# Shaping a Minibinder Against a VOC Domain Protein

The starting design is a 77-residue minibinder that lays its fourth strand alongside a strand of its target, a VOC domain-containing protein from Pseudomonadota.

Target sequence: MPTPAPLPPISPAVYYRDPRAALEWLERAFGFGRGIVVYTPDGQVTHAELTHAGGVVMIGGYWAEFVASPPDVGGRNTQSVHVQLATGVDAHCERARQAGADILQEPADQFYGDRTYRARDPEMHVWTFGQHVRDVTPEEAAAQTGLKFEGWS

Starting binder: MILSTYETDKFAAVTYKEDGHYFLEVSFRKNGKYLIYIVEFYSEEIFERNKRKFFMIFKLYAENPDIEDESDLYGML

Modelled complex:
């Protein structure tokens, strides 16, 4: 009987005023899978674990005074989550937009060879989605950044 | 389909499979209330990897009088 694969070494936790609504929205908008959902006696969600490509994002509610969602801290984020997509970053953004995400930054190619977009979810948590779209040569990096071309290999 | 049951005078747990998903349902009396928590696992692999952790967390909450508040339970999840 094979040993289960180890859990991811890092799993961010994102806190929401309404974790159940967040879980449902994040699945619909960003295409996360569900891994674990913990239901309270009254049928609310207190903890969830969303999956993507072997990684896990944890979803929680207001269980302690030191956690909050952006609406309760002036709309600011003290962290954000980056999600790497294998393909389809433009379609992913359109899916998110159609679900009501606030698109802060449209999909665009970055100088380092990734195409990224940035969005806020309904509780104003910021997410960045990126896709590797090409390998950037030293010449291209120098041209785009103004940095000296070195013997980069 | 019921996979396992566990019962003491203070705590009960049932694991079961339904519609391709796996569940740990726990029930106990805490602070004068009868509470039921349900954990849904979306694959067999996730269930087998995690079921013991959640069982132990809920059992500790149910049976340890020094852990009184739901916020303490949720912080363990």
């Amino acid at each position: 009987m094979p040993t289960p694969a180890p859990l991811p070494p890092i799993s961010p936790a994102v806190y929401y005023r309404d974790p159940r609504a967040a879980l449902e929205w994040l699945e619909r908008a960003f295409g996360f899978g569900r891994g674990i959902v913990v239901y309270t006696p009254d049928g609310q969600v207190t903890h969830a674990e969303l999956t993507h490509a072997g990684g896990v994002v944890m979803i929680g509610g207001y269980w302690a005074e030191f956690v909050a969602s952006p609406p309760d801290v002036g709309g600011r984020n003290t962290q954000s989550v980056h999600v790497q997509l294998a393909t389809g970053v433009d379609a992913h953004c359109e899916r998110a937009r159609q679900a009501g995400a606030d698109i802060l930054q449209e999909p665009a190619d970055q100088f380092y060879g990734d195409r990224t977009y940035r969005a806020r979810d309904p509780e104003m948590h910021v997410w960045t989605f990126g896709q590797h779209v090409r390998d950037v040569t030293p010449e291209e990096a120098a041209a785009q950044t103004g940095l000296k071309f070195e013997g980069w290999s | 389909m019921i996979l396992s049951t566990y019962e003491t005078d203070k705590f009960a747990a049932v694991t079961y499979k339904e519609d391709g998903h796996y569940f740990l349902e726990v029930s106990f009396r805490k602070n004068g209330k009868y509470l039921i928590y349900i954990v849904e696992f979306y694959s067999e692999e996730i269930f087998e990897r995690n079921k013991r952790k959640f069982f132990m967390i809920f059992k500790l909450y149910a049976e340890n009088p020094d852990i009184e508040d739901e916020s303490d339970l949720y912080g363990m999840l």

Binder Ile38, Glu40 and Tyr42 form backbone hydrogen bonds with target Tyr39, Val37 and Gly35, respectively. The binder's first helix covers target Ile36 and reaches the target's N-terminal loop, while its second helix lies against target Thr46 and Trp63. All structures and binding effects here are computed, not measured. Each mutant is built on, and compared with, the best design so far, called the baseline.

## 1. Ile38Tyr

With Ile38Tyr, predicted binding is essentially unaffected. Either residue at this strand position rests against target Tyr39 and pairs with its backbone. Main-chain hydrogen bonds need no particular side chain, which may explain why the ring adds little. Ile38 stays.

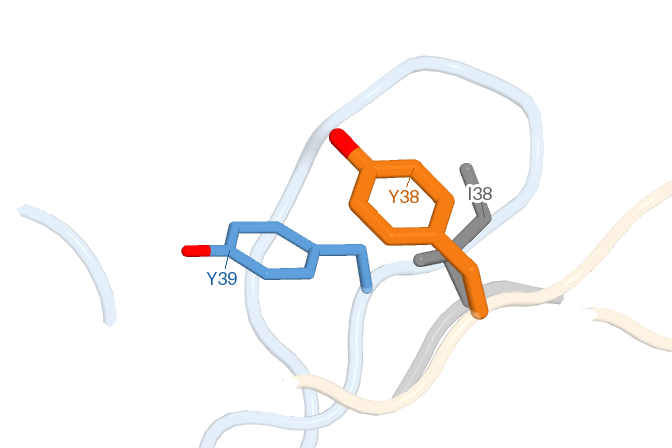
Ile38Tyr beside target Tyr39, with the old side chain in gray, the new one in orange and the target in blue. In every panel, a dashed line is a polar contact in that particular model; the description keeps to bonds found in a majority of the models.

## 2. Val39Leu + Tyr42Thr

If the binder is given Val39Leu + Tyr42Thr, it is expected to bind far worse. In the baseline, strand residue Val39 touches target Val38, while loop residue Tyr42 lies against target Arg34 and Gly35 and hydrogen bonds to both. The mutant cannot be placed reliably on the target, and this pair alone cannot show which substitution is responsible. Neither is kept.

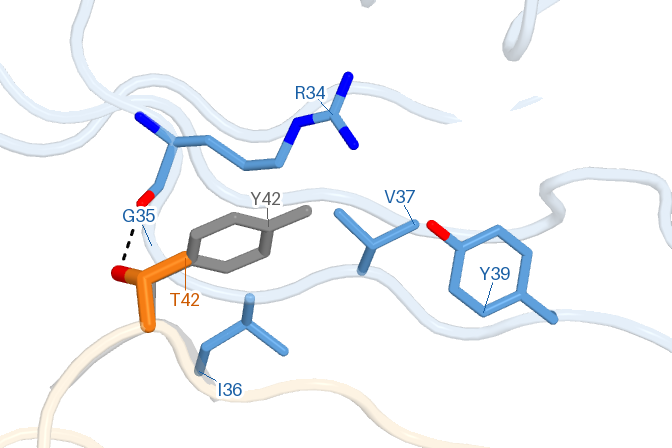
Tyr42Thr with target Arg34 through Val37 and Tyr39.

## 3. Gly75Asn

Gly75Asn yields a worse predicted binder. Glycine in the second helix only grazes target Trp63, whereas asparagine presses against it. Elsewhere, binder Arg49 trades its hydrogen bond to target Ala5 for simple packing, and binder Phe54 loses target His47. A polar amide may be a poor partner for this aromatic surface. Gly75 remains.

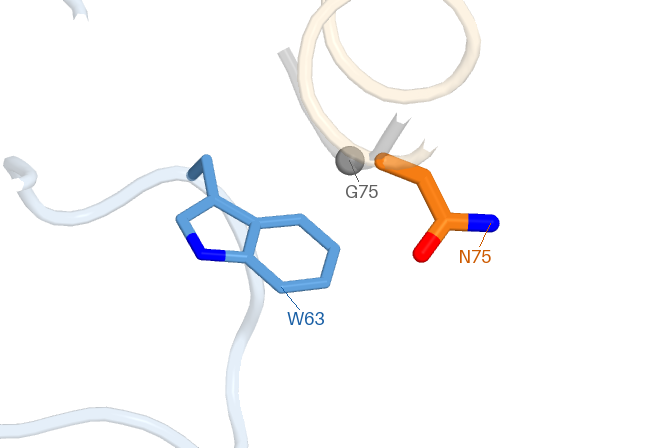
Gly75Asn beside target Trp63.

## 4. Gly75Met

Edited by Gly75Met, the binder is predicted to bind about as strongly as before. Methionine also reaches target Trp63, and binder Phe54 again loses target His47. There appears to be room for a side chain here, with a flexible, nonpolar one better tolerated than asparagine. The baseline is unchanged.

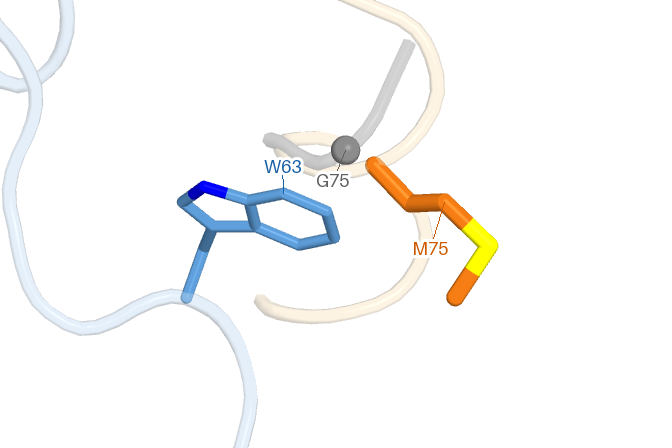
Gly75Met beside target Trp63.

## 5. Asn50Ser

The binder bearing Asn50Ser is modelled to stick about as well as the baseline. Asparagine in the first helix leans on target Ile36, which the shorter serine scarcely reaches, and binder Tyr74 slips away from target Trp63. These losses seem affordable, but nothing is gained, so Asn50 stays.

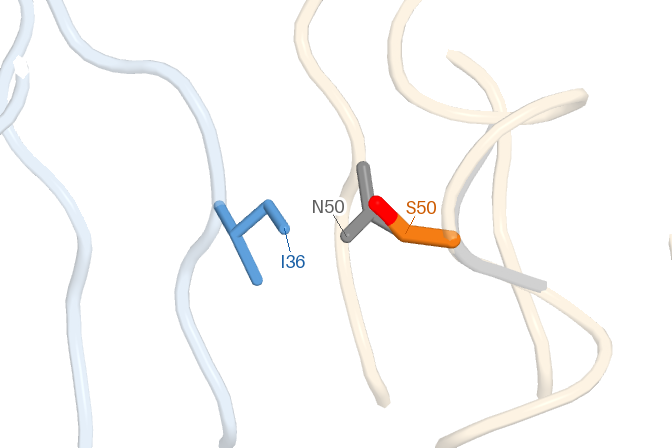
Asn50Ser near target Ile36.

## 6. Asn50Asp

By the model's reckoning, Asn50Asp is about as good a binder as the baseline. Aspartate has nearly the shape of asparagine and keeps the contact with target Ile36. It also puts a negative charge near target Glu49, and binder Arg49 loses its hydrogen bond to target Ala5, yet no clear penalty results. The substitution is set aside.

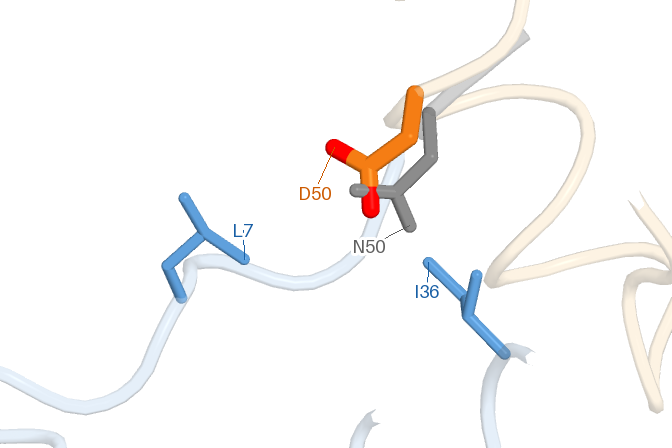
Asn50Asp with target Leu7 and Ile36.

## 7. Ile46Val

As for Ile46Val, computed binding hardly changes. Isoleucine in the first helix covers target Gly35 and Ile36. Valine, one carbon smaller, holds only Ile36, and binder Phe54 loses target His47. The remaining hydrophobic contact may be sufficient. Ile46 is retained.

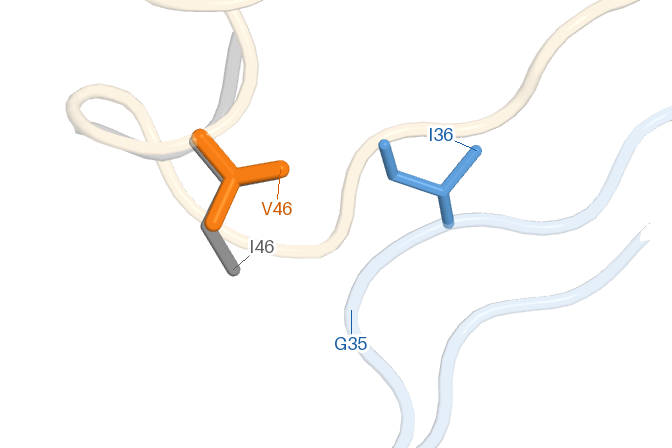
Ile46Val with target Gly35 and Ile36.

## 8. Tyr42Ile

Given Tyr42Ile, the binder is expected to bind far worse. Tyrosine supplies packing and hydrogen bonds at target Arg34 and Gly35; with isoleucine, no dependable bound arrangement emerges. Isoleucine lacks both ring and hydroxyl, and it branches close to the backbone, so lost contacts and crowding are both plausible causes. Tyr42 stays.

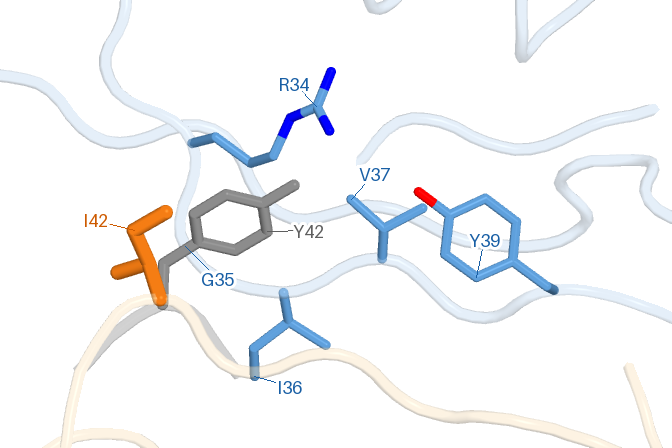
Tyr42Ile with target Arg34 through Val37 and Tyr39.

## 9. Tyr42Val

Tyr42Val makes a worse binder in the prediction. Tyrosine's hold on target Arg34 and Gly35 again gives way to an uncertain placement. Threonine, isoleucine and valine are all beta-branched and nonaromatic, so these mutants cannot separate a need for the ring from an intolerance of branching. The baseline stands.

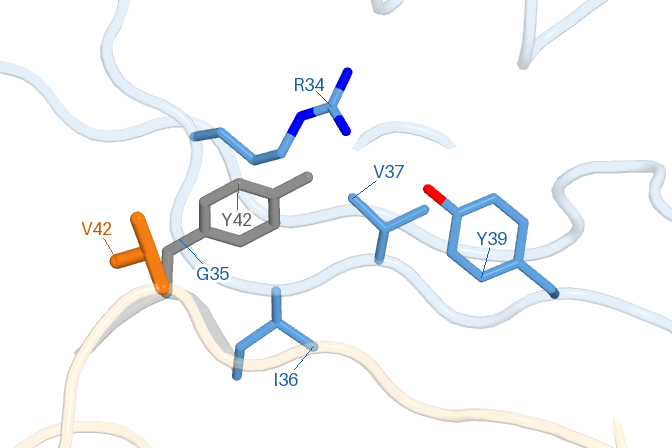
Tyr42Val with target Arg34 through Val37 and Tyr39.

## 10. Tyr74Phe

If the binder carries Tyr74Phe, it is predicted to bind about as strongly. Phenylalanine preserves the second helix's contacts with target Thr46 and Trp63 and adds target Thr40, while binder Phe54 loses target His47. The ring seems to do the work, leaving the hydroxyl dispensable. Tyr74 remains.

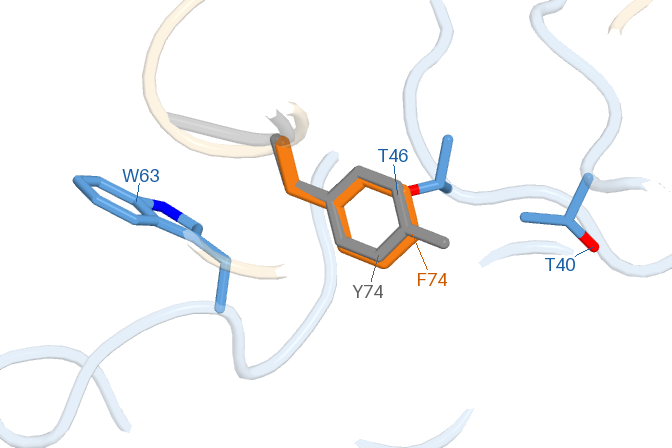
Tyr74Phe among target Thr40, Thr46 and Trp63.

## 11. Arg49Met

The binder bearing Arg49Met is predicted to stick better than the baseline. Arginine in the first helix touches target Leu7 and hydrogen bonds to the backbone of target Ala5. Methionine instead settles against target Pro4. This proline-rich, nonpolar loop probably suits an uncharged side chain, which is easier to withdraw from water. Met49 is carried forward.

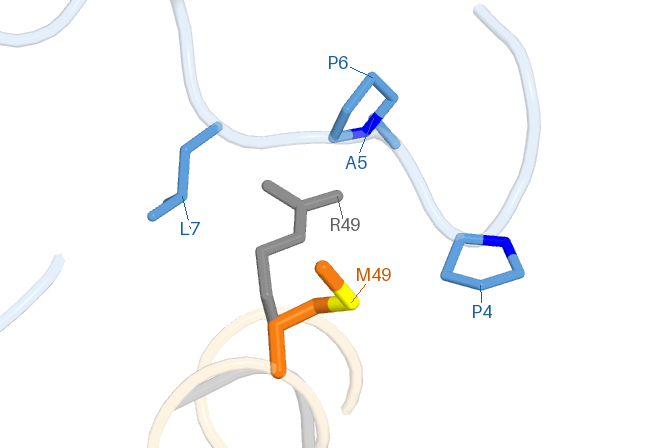
Arg49Met beside target Pro4, Ala5, Pro6 and Leu7.

## 12. Asn50Ser + Phe54Trp

By the model's estimate, Asn50Ser + Phe54Trp is a far weaker binder than the baseline. Both original helix residues contact target Ile36, and Phe54 also meets target Val38 and His47. The mutant has no trustworthy docked structure. Serine was tolerated on the earlier baseline, so suspicion falls on the bulkier tryptophan, although it is not tested alone. Both are discarded.

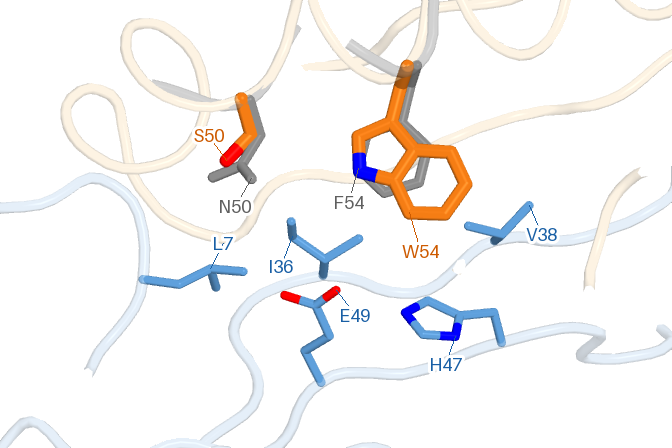
Asn50Ser + Phe54Trp with target Leu7, Ile36, Val38, His47 and Glu49.

## 13. Ile36Val

With Ile36Val in the binder's fourth strand, predicted binding suffers. Isoleucine and valine alike only brush target Thr40 and Pro41, so the contacts do not explain the decline. The baseline keeps isoleucine.

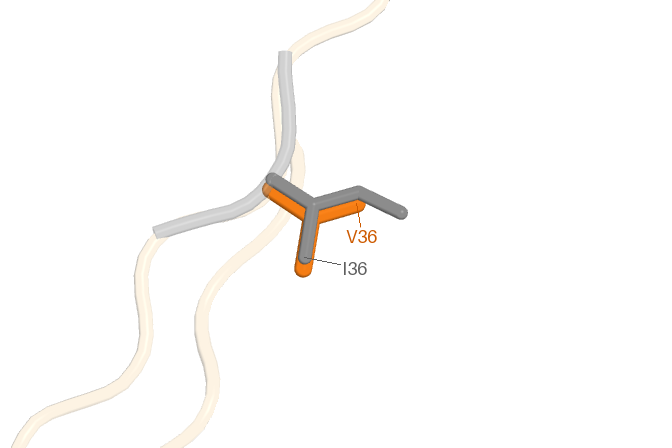
Binder Ile36Val, with no target residue near enough to be drawn.

## 14. Tyr37Leu

If the binder is given Tyr37Leu, it is expected to bind better. Tyrosine on the fourth strand lies against target Thr40 and Pro41, whereas leucine just skims target Tyr39 and Thr40. Meanwhile, binder Ile36 replaces binder Leu35 against target Pro41. The smaller side chain may let this end of the strand settle more comfortably. Leu37 joins the baseline.

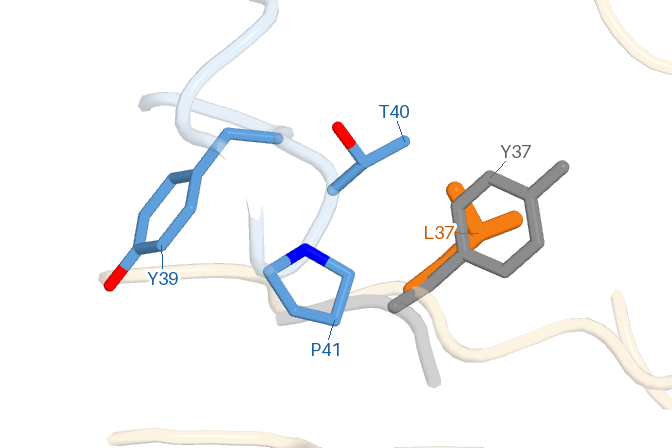
Tyr37Leu with target Tyr39, Thr40 and Pro41.

## 15. Asn50His

Asn50His gives a better predicted binder. Histidine keeps the contact with target Ile36, and binder Glu45 now meets target Pro4. Since serine and aspartate made little difference, the gain may come from the broader ring seating the helix more snugly. His50 is adopted.

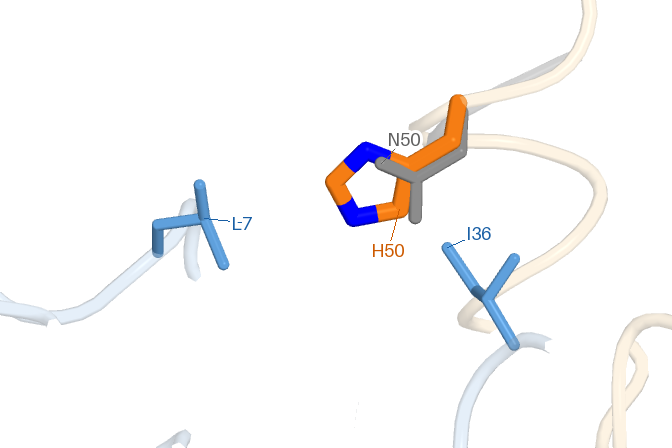
Asn50His with target Leu7 and Ile36.

## 16. Met49Arg

Edited by Met49Arg, the binder is computed to bind less strongly. In this baseline, methionine spans target Pro4, Ala5 and Pro6. Arginine recovers the hydrogen bond to the Ala5 backbone but gives up that packing, and binder Glu40 loses its hydrogen bond to target Tyr39. The reversal supports the inference that nonpolar coverage matters more here. Met49 stays.

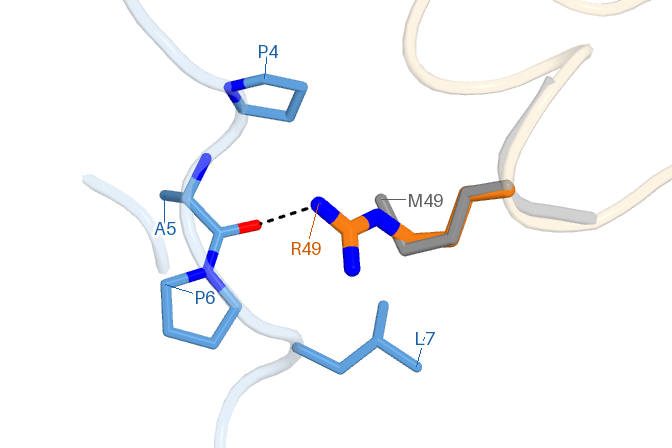
Met49Arg beside target Pro4, Ala5, Pro6 and Leu7.

## 17. Ile36Val + Leu60Lys

The binder bearing Ile36Val + Leu60Lys is modelled to stick better than the baseline. Binder residue 36 contacts target Pro41 before and after, and residue 60, in the first helix, makes no lasting target contact in either form. The contacts therefore offer no explanation. Ile36Val alone fared worse, but on a different baseline, so lysine cannot simply take the credit. Both are kept.

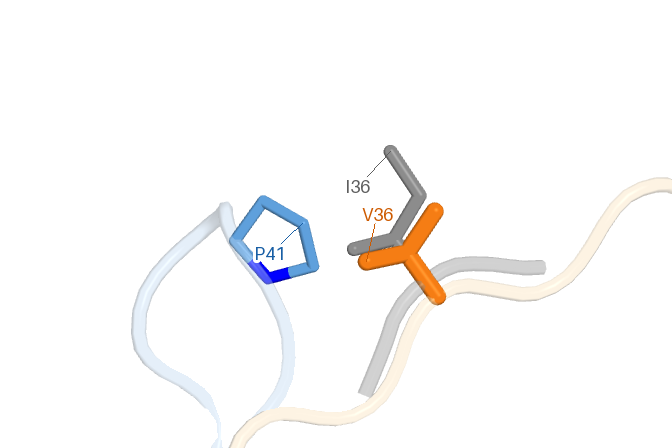
Binder Ile36Val beside target Pro41.

## 18. Val39Leu

By the model's reckoning, Val39Leu is a weaker binder than the baseline. Leucine still meets target Val38 from the pairing strand, but binder Phe54 loses target Val38 and His47. The longer side chain probably nudges that ring aside, preserving its own contact at a neighbor's expense. Val39 stays.

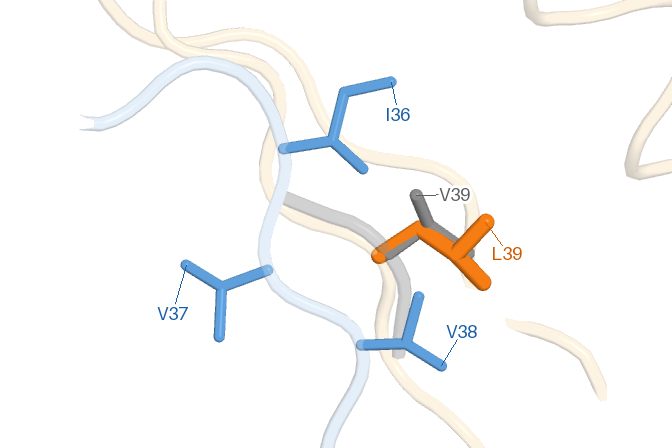
Val39Leu with target Ile36, Val37 and Val38.

## The resulting design and what the target wants

The best design is mutant 17, which carries Ile36Val + Tyr37Leu + Arg49Met + Asn50His + Leu60Lys. It is predicted to bind far better than the start, with a confidently modelled interface.

Final binder: MILSTYETDKFAAVTYKEDGHYFLEVSFRKNGKYLVLIVEFYSEEIFEMHKRKFFMIFKKYAENPDIEDESDLYGML

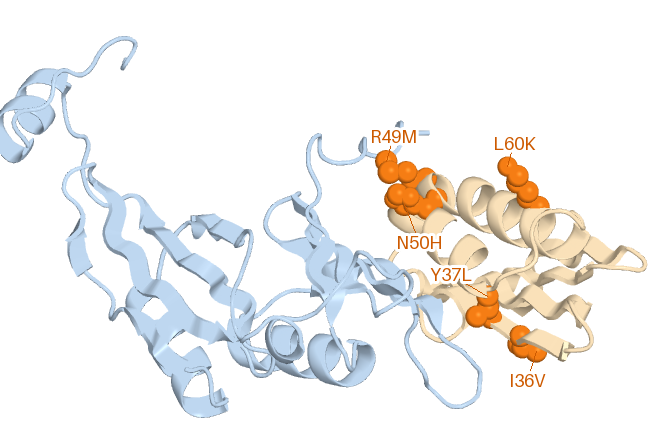
The whole final complex, with the target in pale blue, the binder in pale orange and side chains that differ from the start as orange spheres.

The predictions favor a binder that pairs with the target's strand through the backbones of positions 38, 40 and 42. Binder position 38 accepts isoleucine or tyrosine, while Glu40 adds a hydrogen bond to target Tyr39. Position 42 does best as tyrosine, facing target Arg34 and Gly35, and beta-branched replacements are best avoided.

Beside this pairing, the favored surface is closely fitted and largely nonpolar. Binder Phe41, Ile46, His50 and Phe54 gather around target Ile36, with histidine also reaching target Leu7. Binder Val39 and Phe54 share target Val38, where extra bulk looks unwelcome: leucine at 39 is disfavored, and tryptophan at 54 is suspect.

At the edges, the predictions prefer methionine to arginine at binder position 49, against the target's proline-rich loop, and leucine to tyrosine at 37. Either tyrosine or phenylalanine serves at 74, near target Thr46 and Trp63, while 75 can remain glycine and should avoid asparagine. Binder Val36 and Lys60 are supported only as a pair. Overall, the predictions favor preserving the paired strand and Tyr42 while refining the fit around them.